Designing an antibody against a FeoA-like domain

This site on the FeoA-like domain of a ferrous iron transporter protein from Actinomycetota mixes greasy side chains and accessible backbone with charges of both signs. An antibody has to cover the nonpolar parts while giving the polar groups acceptable neighbours. All structures and outcomes here are computed predictions, with nothing measured at the bench.

Target: MTVATRRTLADLPSGSAAKIITLSQEAPPDVAQRLRHLGFRVGTTVAKLRTAPLGDPAVYRLLGYETALRRHEAAYIEVSEASRAS

Starting Fv: VH: QVQLVQSGAEVKETGESLNISCKVSGNSSTKLWISWVRQMPGNGLEWMGRIDVGKSKTNYRPSFQGHVTISADKSTSTAYLQWRSLKASDTAMYYCARVRVIDDGETIQGLSFGIWGQGTMVTVSS VL: EIVMTQSPLTLPVTPGAPASISCRSSQSLVNKYDFNLLDWYLQKPGQSPQLLIYLASLRASGVPDRFSGSGSGTDFTLKISRVEAEDVGVYYCMQSLKGNDFGQGTRLEIK

Predicted complex (target, then binder):
């Protein structure tokens, strides 16, 4: 049986954007707080721009600025279906 | 992986008290929310209420307010559903479910019941 | 309390055929983030309910892609593109905008 993968920001294809649905309840409180302070909040649209050459971290654009997240951080962020980044 | 294990089936008489439990195992989350859902014989699902285990805060469907008590033990990750005096109409299957929460930092913006216990059958005879 | 009305209440389906279940709410289920707070659950015979669809259209983990949800506001639809024998059971919609209310259920049967 093929198990469907939960849609997270970590799995967003480069060049795509998605709307944040929620932060995982599995996220440690300090990580969740940091992600929220960086602007990764319910309803925010985030674009994945590129991944570093070694595959981690990735660069995201939100709220008019860019920031990097490691894959394990981005995996705490559930997102909507991807759309093309504009 | 998270599992919800409920206490065993109960056969009771009207007027007796009852406490059934829902233990969460495999949970590493700092947030734990549990809902209780009733299913009367031959009928559909009916939400009874929920508890935020970490804050010991409960919310009830109004029709169940005062008729049952929802509580939890944070140290054992166990939620409870309690009756002071059972009625024949309390005969039903009772499920607990782990609540997936959309929390924007101010208020709850959505809920889903992602993981369910196996159910506890309660039979009340007069 | 939000009244959730499903139709049909019983749905006999030939194996391999598509199926469609309707759910209507007495008021809009849209929250301030424009999310539709409508879930679909399946209760297979003798089993606990399981989450199929949340936010009207998102499949829960492990749910086959033959299940899809659509709709907004007050009108929602669950579709199964090709019904299999394991899909037999009772399907419930549930709102989570104000408390939680389930629809009365739709029993899917193989004919």

Numbering is sequential along each chain; H: and L: mark the antibody's heavy and light chains, and target residues have no prefix. Initially, CDR-H3 runs along Thr22 and Gln25, its arginines pairing with Glu26 and Glu78, while the light chain covers Lys19, Ile21 and Val42. Each variant is compared with the parent, the best design so far.

We begin with H:R100K/H:D103E in CDR-H3, where H:Arg100 pairs with Glu78 and H:Asp103 grazes Thr22 and Val42. The variant is predicted to perform on par with the parent, which stays. Lysine keeps the salt bridge, though near the like-charged Arg6, and glutamate remains peripheral, so the chemistry changes little.

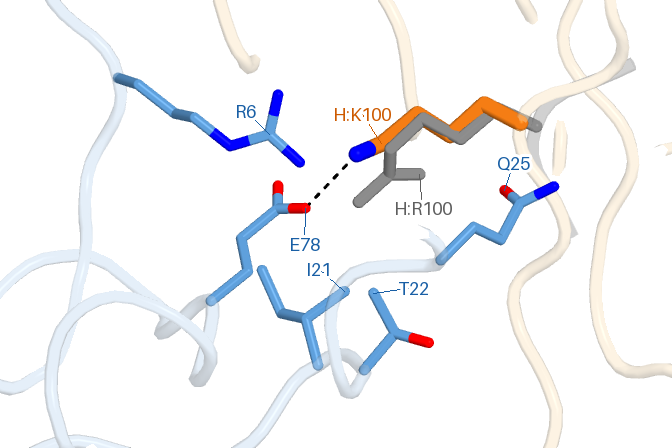
H:R100K near target Arg6 and Glu78, with the old side chain gray, the new one orange and target residues blue. Only one of the repeated predictions is pictured each time, with dashes for its possible hydrogen bonds; only those that persist from model to model count as bonds in the text.

L:Y33R replaces a CDR-L1 tyrosine that packs against Val42 and Gly43 and makes a backbone hydrogen bond with Lys19. The predicted grip loosens drastically, leaving no reliable pose. A flexible cation is probably a poor substitute for a ring on this nonpolar patch, particularly near Lys19.

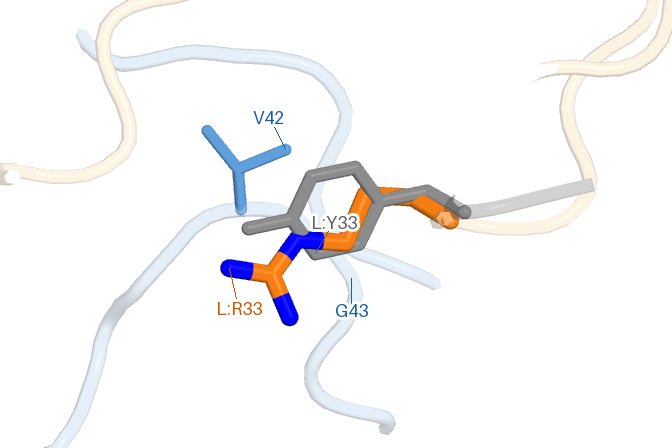
L:Y33R with target Val42 and Gly43.

H:V99A trims a CDR-H3 residue that makes a backbone hydrogen bond with Gln25. Computed engagement improves, and this becomes the parent. The bond persists and nothing new appears, so the contacts do not explain the gain; perhaps losing the branched side chain lets the loop settle more easily.

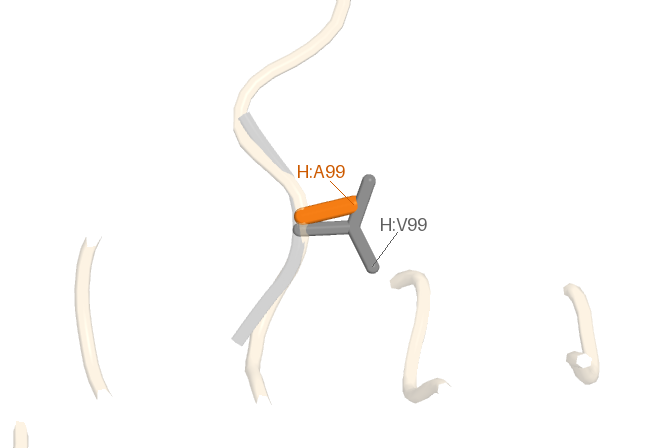
H:V99A, with no target residue close enough to draw.

H:R100G/L:D34E removes the arginine paired with Glu78 and lengthens a CDR-L1 aspartate that skims Lys19. The variant is predicted to perform worse. Glycine only brushes Gln25, H:Val101 loses its backbone bond there, and L:Glu34 stays marginal. The lost salt bridge or a floppier loop could be responsible.

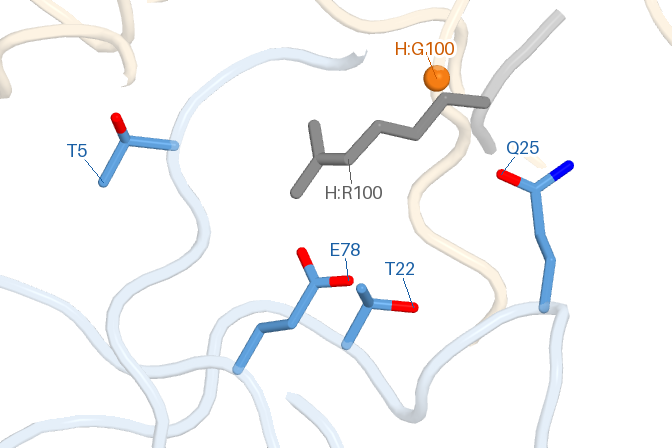
H:R100G with target Thr22, Gln25 and Glu78.

H:R100K/L:F35W changes the same arginine along with a CDR-L1 phenylalanine lying against Lys19 and Ile21. The modelled grip is far weaker, and no convincing pose emerges. Since lysine was tolerated earlier, suspicion falls on the bulk of tryptophan.

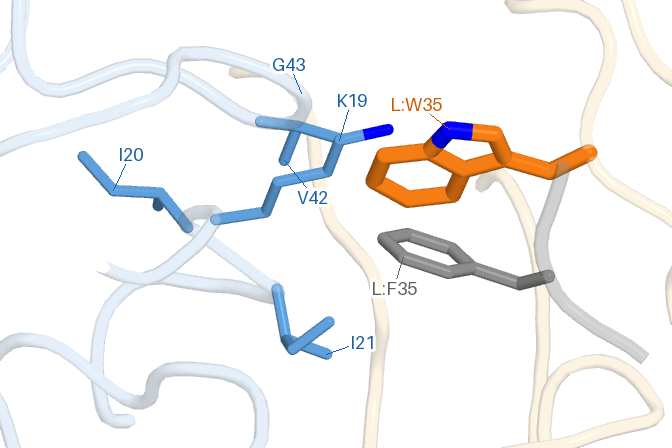
L:F35W with target Lys19, Ile21 and Val42.

H:I115M/L:S61A alters a CDR-H3 residue without steady target contact and a CDR-L2 serine bonded to the Ala4 backbone. Predicted engagement is comparable, and the parent stays. Methionine makes no lasting contact, alanine grazes Val3 and Ala4, and H:Lys31 gains a backbone bond with Gln25. The serine's bond looks dispensable.

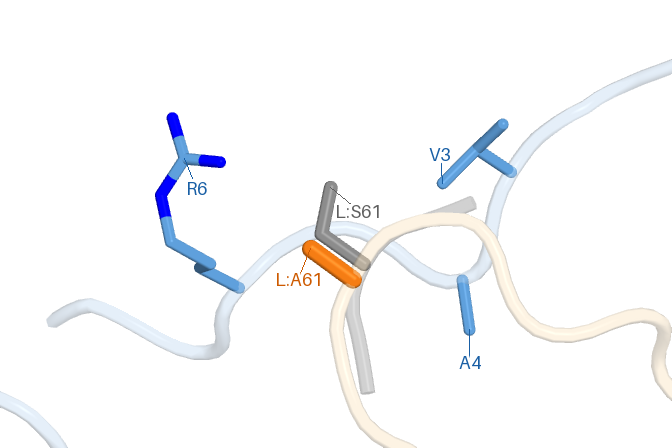
L:S61A with target Val3, Ala4 and Arg6.

H:S28H changes a CDR-H1 serine that, in this parent, only skims Glu26. The variant is expected to perform about as well and is not kept. Histidine is equally glancing, suggesting that this rim position contributes little.

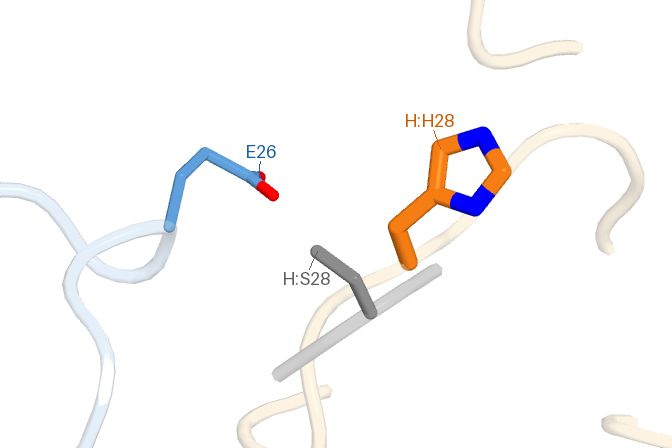
H:S28H beside target Glu26.

H:L111I/L:Y54D combines a CDR-H3 leucine lacking steady contact with a framework tyrosine that packs against and hydrogen-bonds to Glu78. The predicted grip improves, and both edits are carried forward. Neither new residue contacts the target consistently. Aspartate might suit the nearby Arg6, but the contacts offer no explanation, and credit cannot be divided.

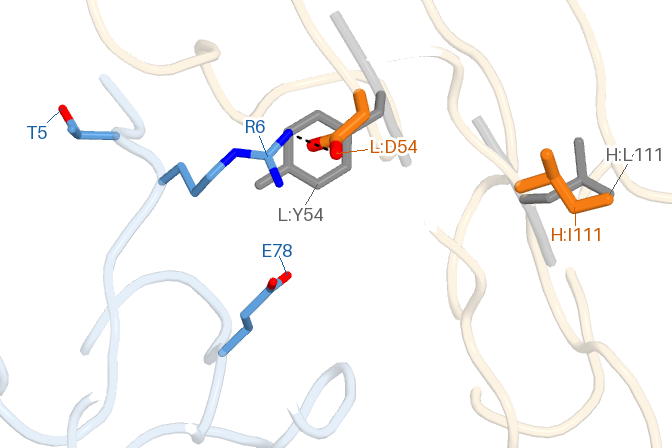
L:Y54D and H:L111I, with target Thr5, Arg6 and Glu78.

H:T58I/H:E106F puts hydrophobic residues at CDR-H2 and CDR-H3 positions that have no regular target contact. Computed engagement falls. Neither finds a partner, and H:Val101 loses its backbone bond with Thr22, hinting at an indirect disturbance of the loop.

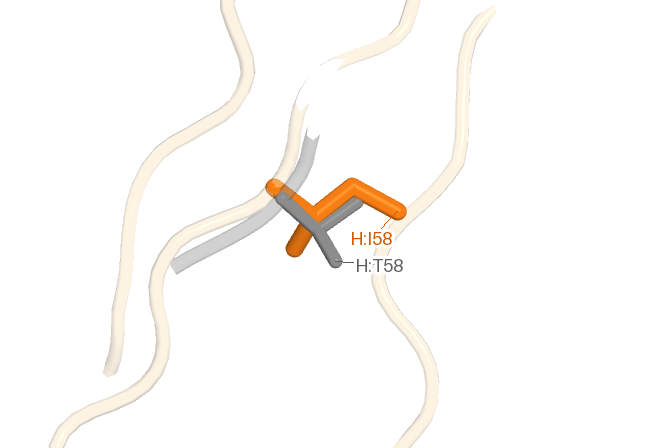
H:T58I, with no target residue within drawing range.

L:V30L/L:D54Y enlarges a CDR-L1 valine and restores the framework tyrosine; neither outgoing residue touches the target steadily. The variant is predicted to perform worse. Tyrosine recovers its Glu78 contacts, while leucine makes none. This fits a preference for aspartate at L:54, although the leucine could also be costly.

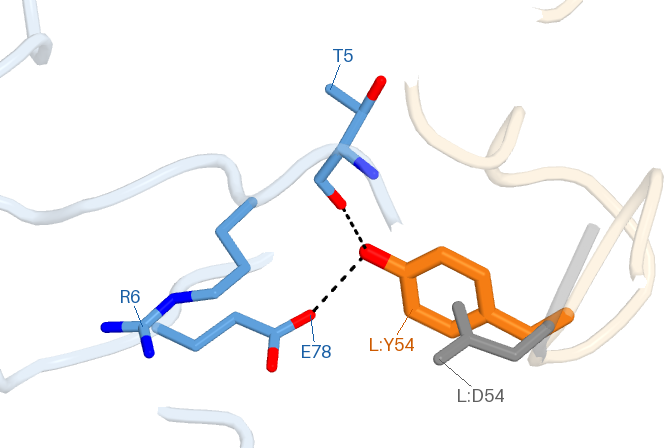
L:D54Y with target Thr5, Arg6 and Glu78.

H:R100W/H:D103I replaces the arginine that packs and pairs with Glu78 and the aspartate grazing Thr22 and Val42. The modelled grip weakens severely, with no dependable pose. Exchanging two charges for bulky hydrophobes plausibly misfits the polar surroundings or reshapes CDR-H3.

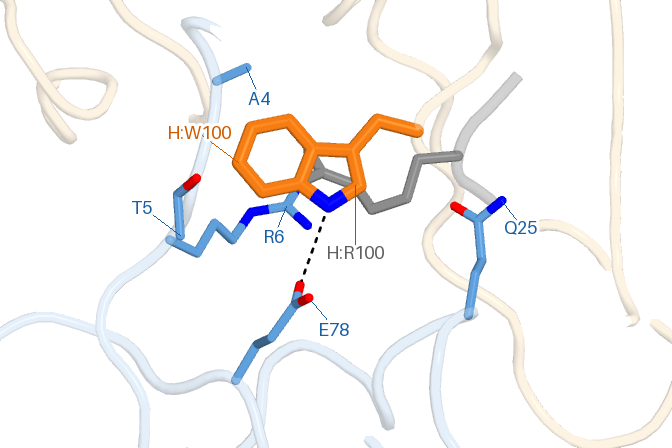
H:R100W with target Arg6, Gln25 and Glu78.

H:K31R/L:L55F changes a CDR-H1 lysine resting on Gln25, near Arg36, and a CDR-L2 leucine resting on Ile21. Predicted engagement drops sharply. Both replacements keep their partners, and arginine adds a backbone bond with Gln25, but CDR-H3 loses the contacts of H:Ala99 with Gln25, H:Ile102 with Ile21 and H:Asp104 with Val42. The larger side chains may crowd that loop away.

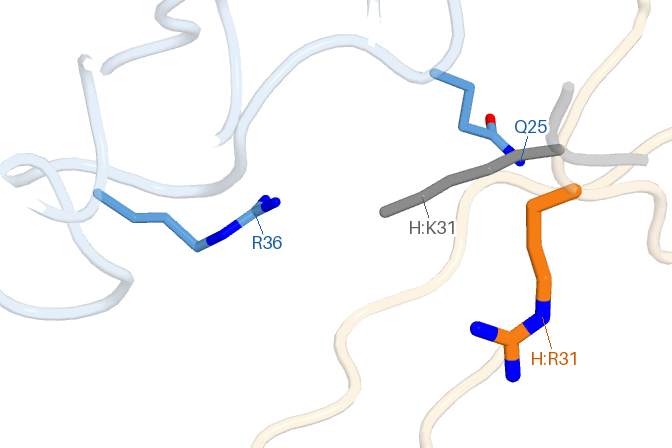
H:K31R with target Gln25 and Arg36.

L:F35I/L:D54R exchanges the ring on Lys19 and Ile21 and reverses the charge of the aspartate lacking steady contact. The variant is predicted to perform far worse. The pose shifts, and although arginine pairs with Glu78, isoleucine only skims Lys19, Ile21 and Val42. The new salt bridge probably cannot make up for the lost packing.

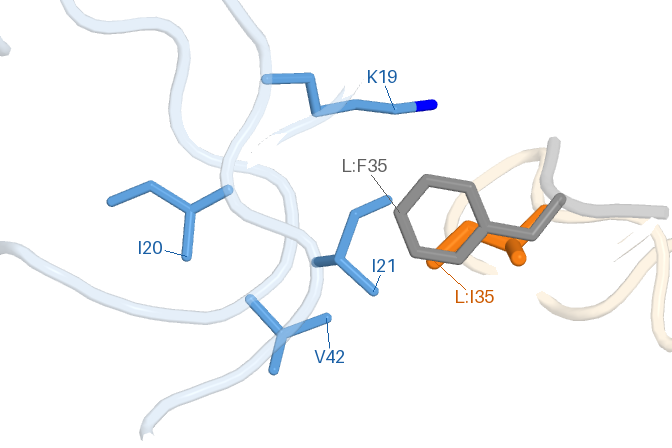
L:F35I with target Lys19, Ile21 and Val42.

H:R98K/L:F35R alters the CDR-H3 arginine paired with Glu26 and the same phenylalanine on Lys19 and Ile21. The computed grip is much looser, without a credible pose. Arginine would bring positive charge against Lys19 and a greasy surface, though lysine may also serve Glu26 less well.

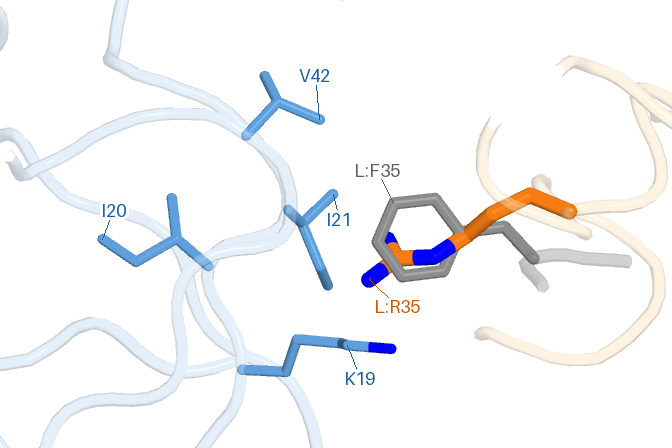
L:F35R with target Lys19, Ile20 and Ile21.

L:F35W/L:L58M enlarges that ring and changes a CDR-L2 leucine just brushing Ile21 and Glu81. Modelled engagement is greatly reduced. In a shifted pose, tryptophan covers Ile20, Ile21, Val42 and Gly43, and methionine reaches Ile21 and Ser80, but L:Tyr33 loses its backbone bond with Lys19. The extra packing seems to come at the cost of proper seating.

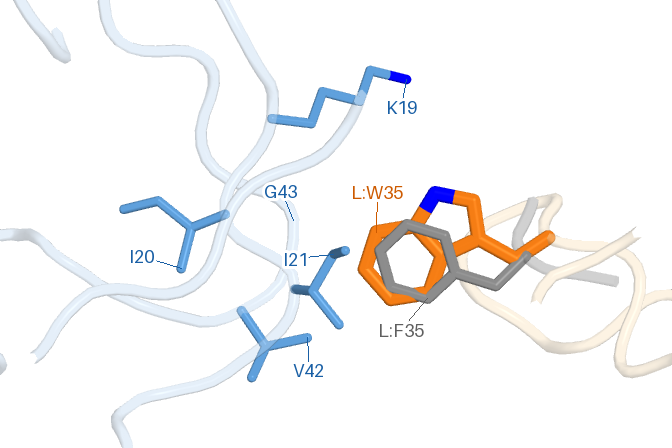
L:F35W with target Ile20, Ile21, Val42 and Gly43.

H:W33F/H:I102M changes a CDR-H1 tryptophan lying against Gln25 and a CDR-H3 isoleucine touching Ile21, Thr22 and Val42. The variant is predicted to perform better and becomes the parent. Phenylalanine scarcely reaches Gln25, while methionine retains Ile21 and Val42. The pose shifts: H:Val101 gives up its Thr22 bond and packs against Gln25, and H:Arg100 leaves Glu78 to bond with the Ala4 backbone and lie against Arg6. A smaller ring and a more flexible hydrophobe may allow this reseating, but their contributions are not separated.

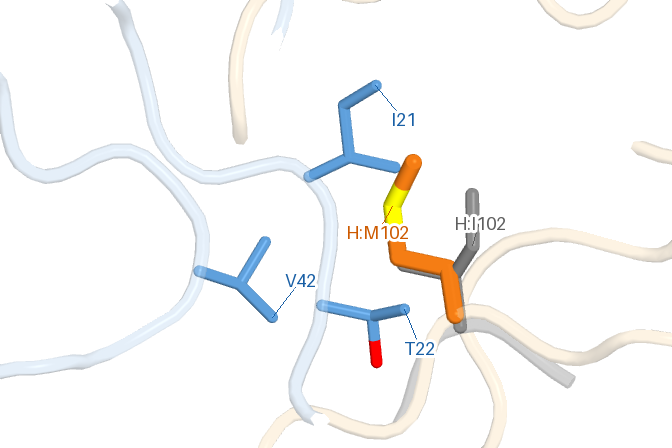
H:I102M with target Ile21, Thr22 and Val42.

That variant is the best overall, carrying H:W33F/H:V99A/H:I102M/H:L111I/L:Y54D. It is predicted to bind far better than the start, with moderate confidence in the modelled interface, where L:Asp54 now forms a salt bridge with Arg6.

Final Fv: VH: QVQLVQSGAEVKETGESLNISCKVSGNSSTKLFISWVRQMPGNGLEWMGRIDVGKSKTNYRPSFQGHVTISADKSTSTAYLQWRSLKASDTAMYYCARARVMDDGETIQGISFGIWGQGTMVTVSS VL: EIVMTQSPLTLPVTPGAPASISCRSSQSLVNKYDFNLLDWYLQKPGQSPQLLIDLASLRASGVPDRFSGSGSGTDFTLKISRVEAEDVGVYYCMQSLKGNDFGQGTRLEIK

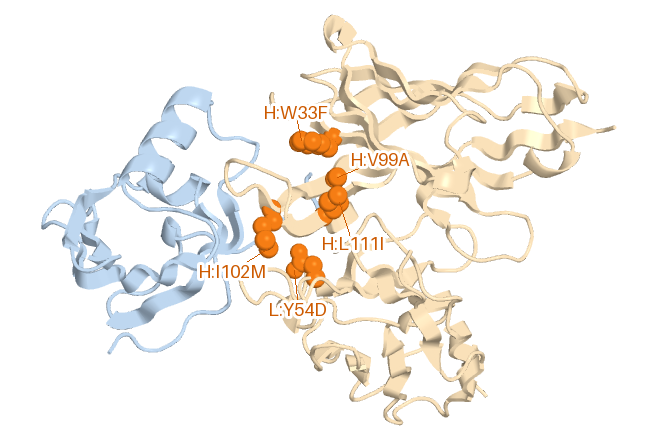
The final complex, with the target pale blue, the antibody pale orange and side chains differing from the start as orange spheres.

The predictions favor closely fitted hydrophobic cover over Ile21, Val42 and the adjoining Lys19: tyrosine at L:33, phenylalanine at L:35, leucine at L:55 and a flexible hydrophobe at H:102. CDR-H3 should keep its backbone bonds with Gln25 and Thr22, with a small residue at H:99, the only gain traced to a single edit. Among the charges, the favored arrangement has arginine at H:98 facing Glu26, aspartate at L:54 facing Arg6 and a long basic side chain at H:100, although pairing with Glu78 appears optional.

The predictions argue against positive charge on the nonpolar patch, extra bulk around Ile21, and glycine or tryptophan at H:100. Every variant replacing L:Phe35 fares far worse, though like most of these lessons, that one rests on paired edits. Added contacts appear to be worth little when they unseat the central ones.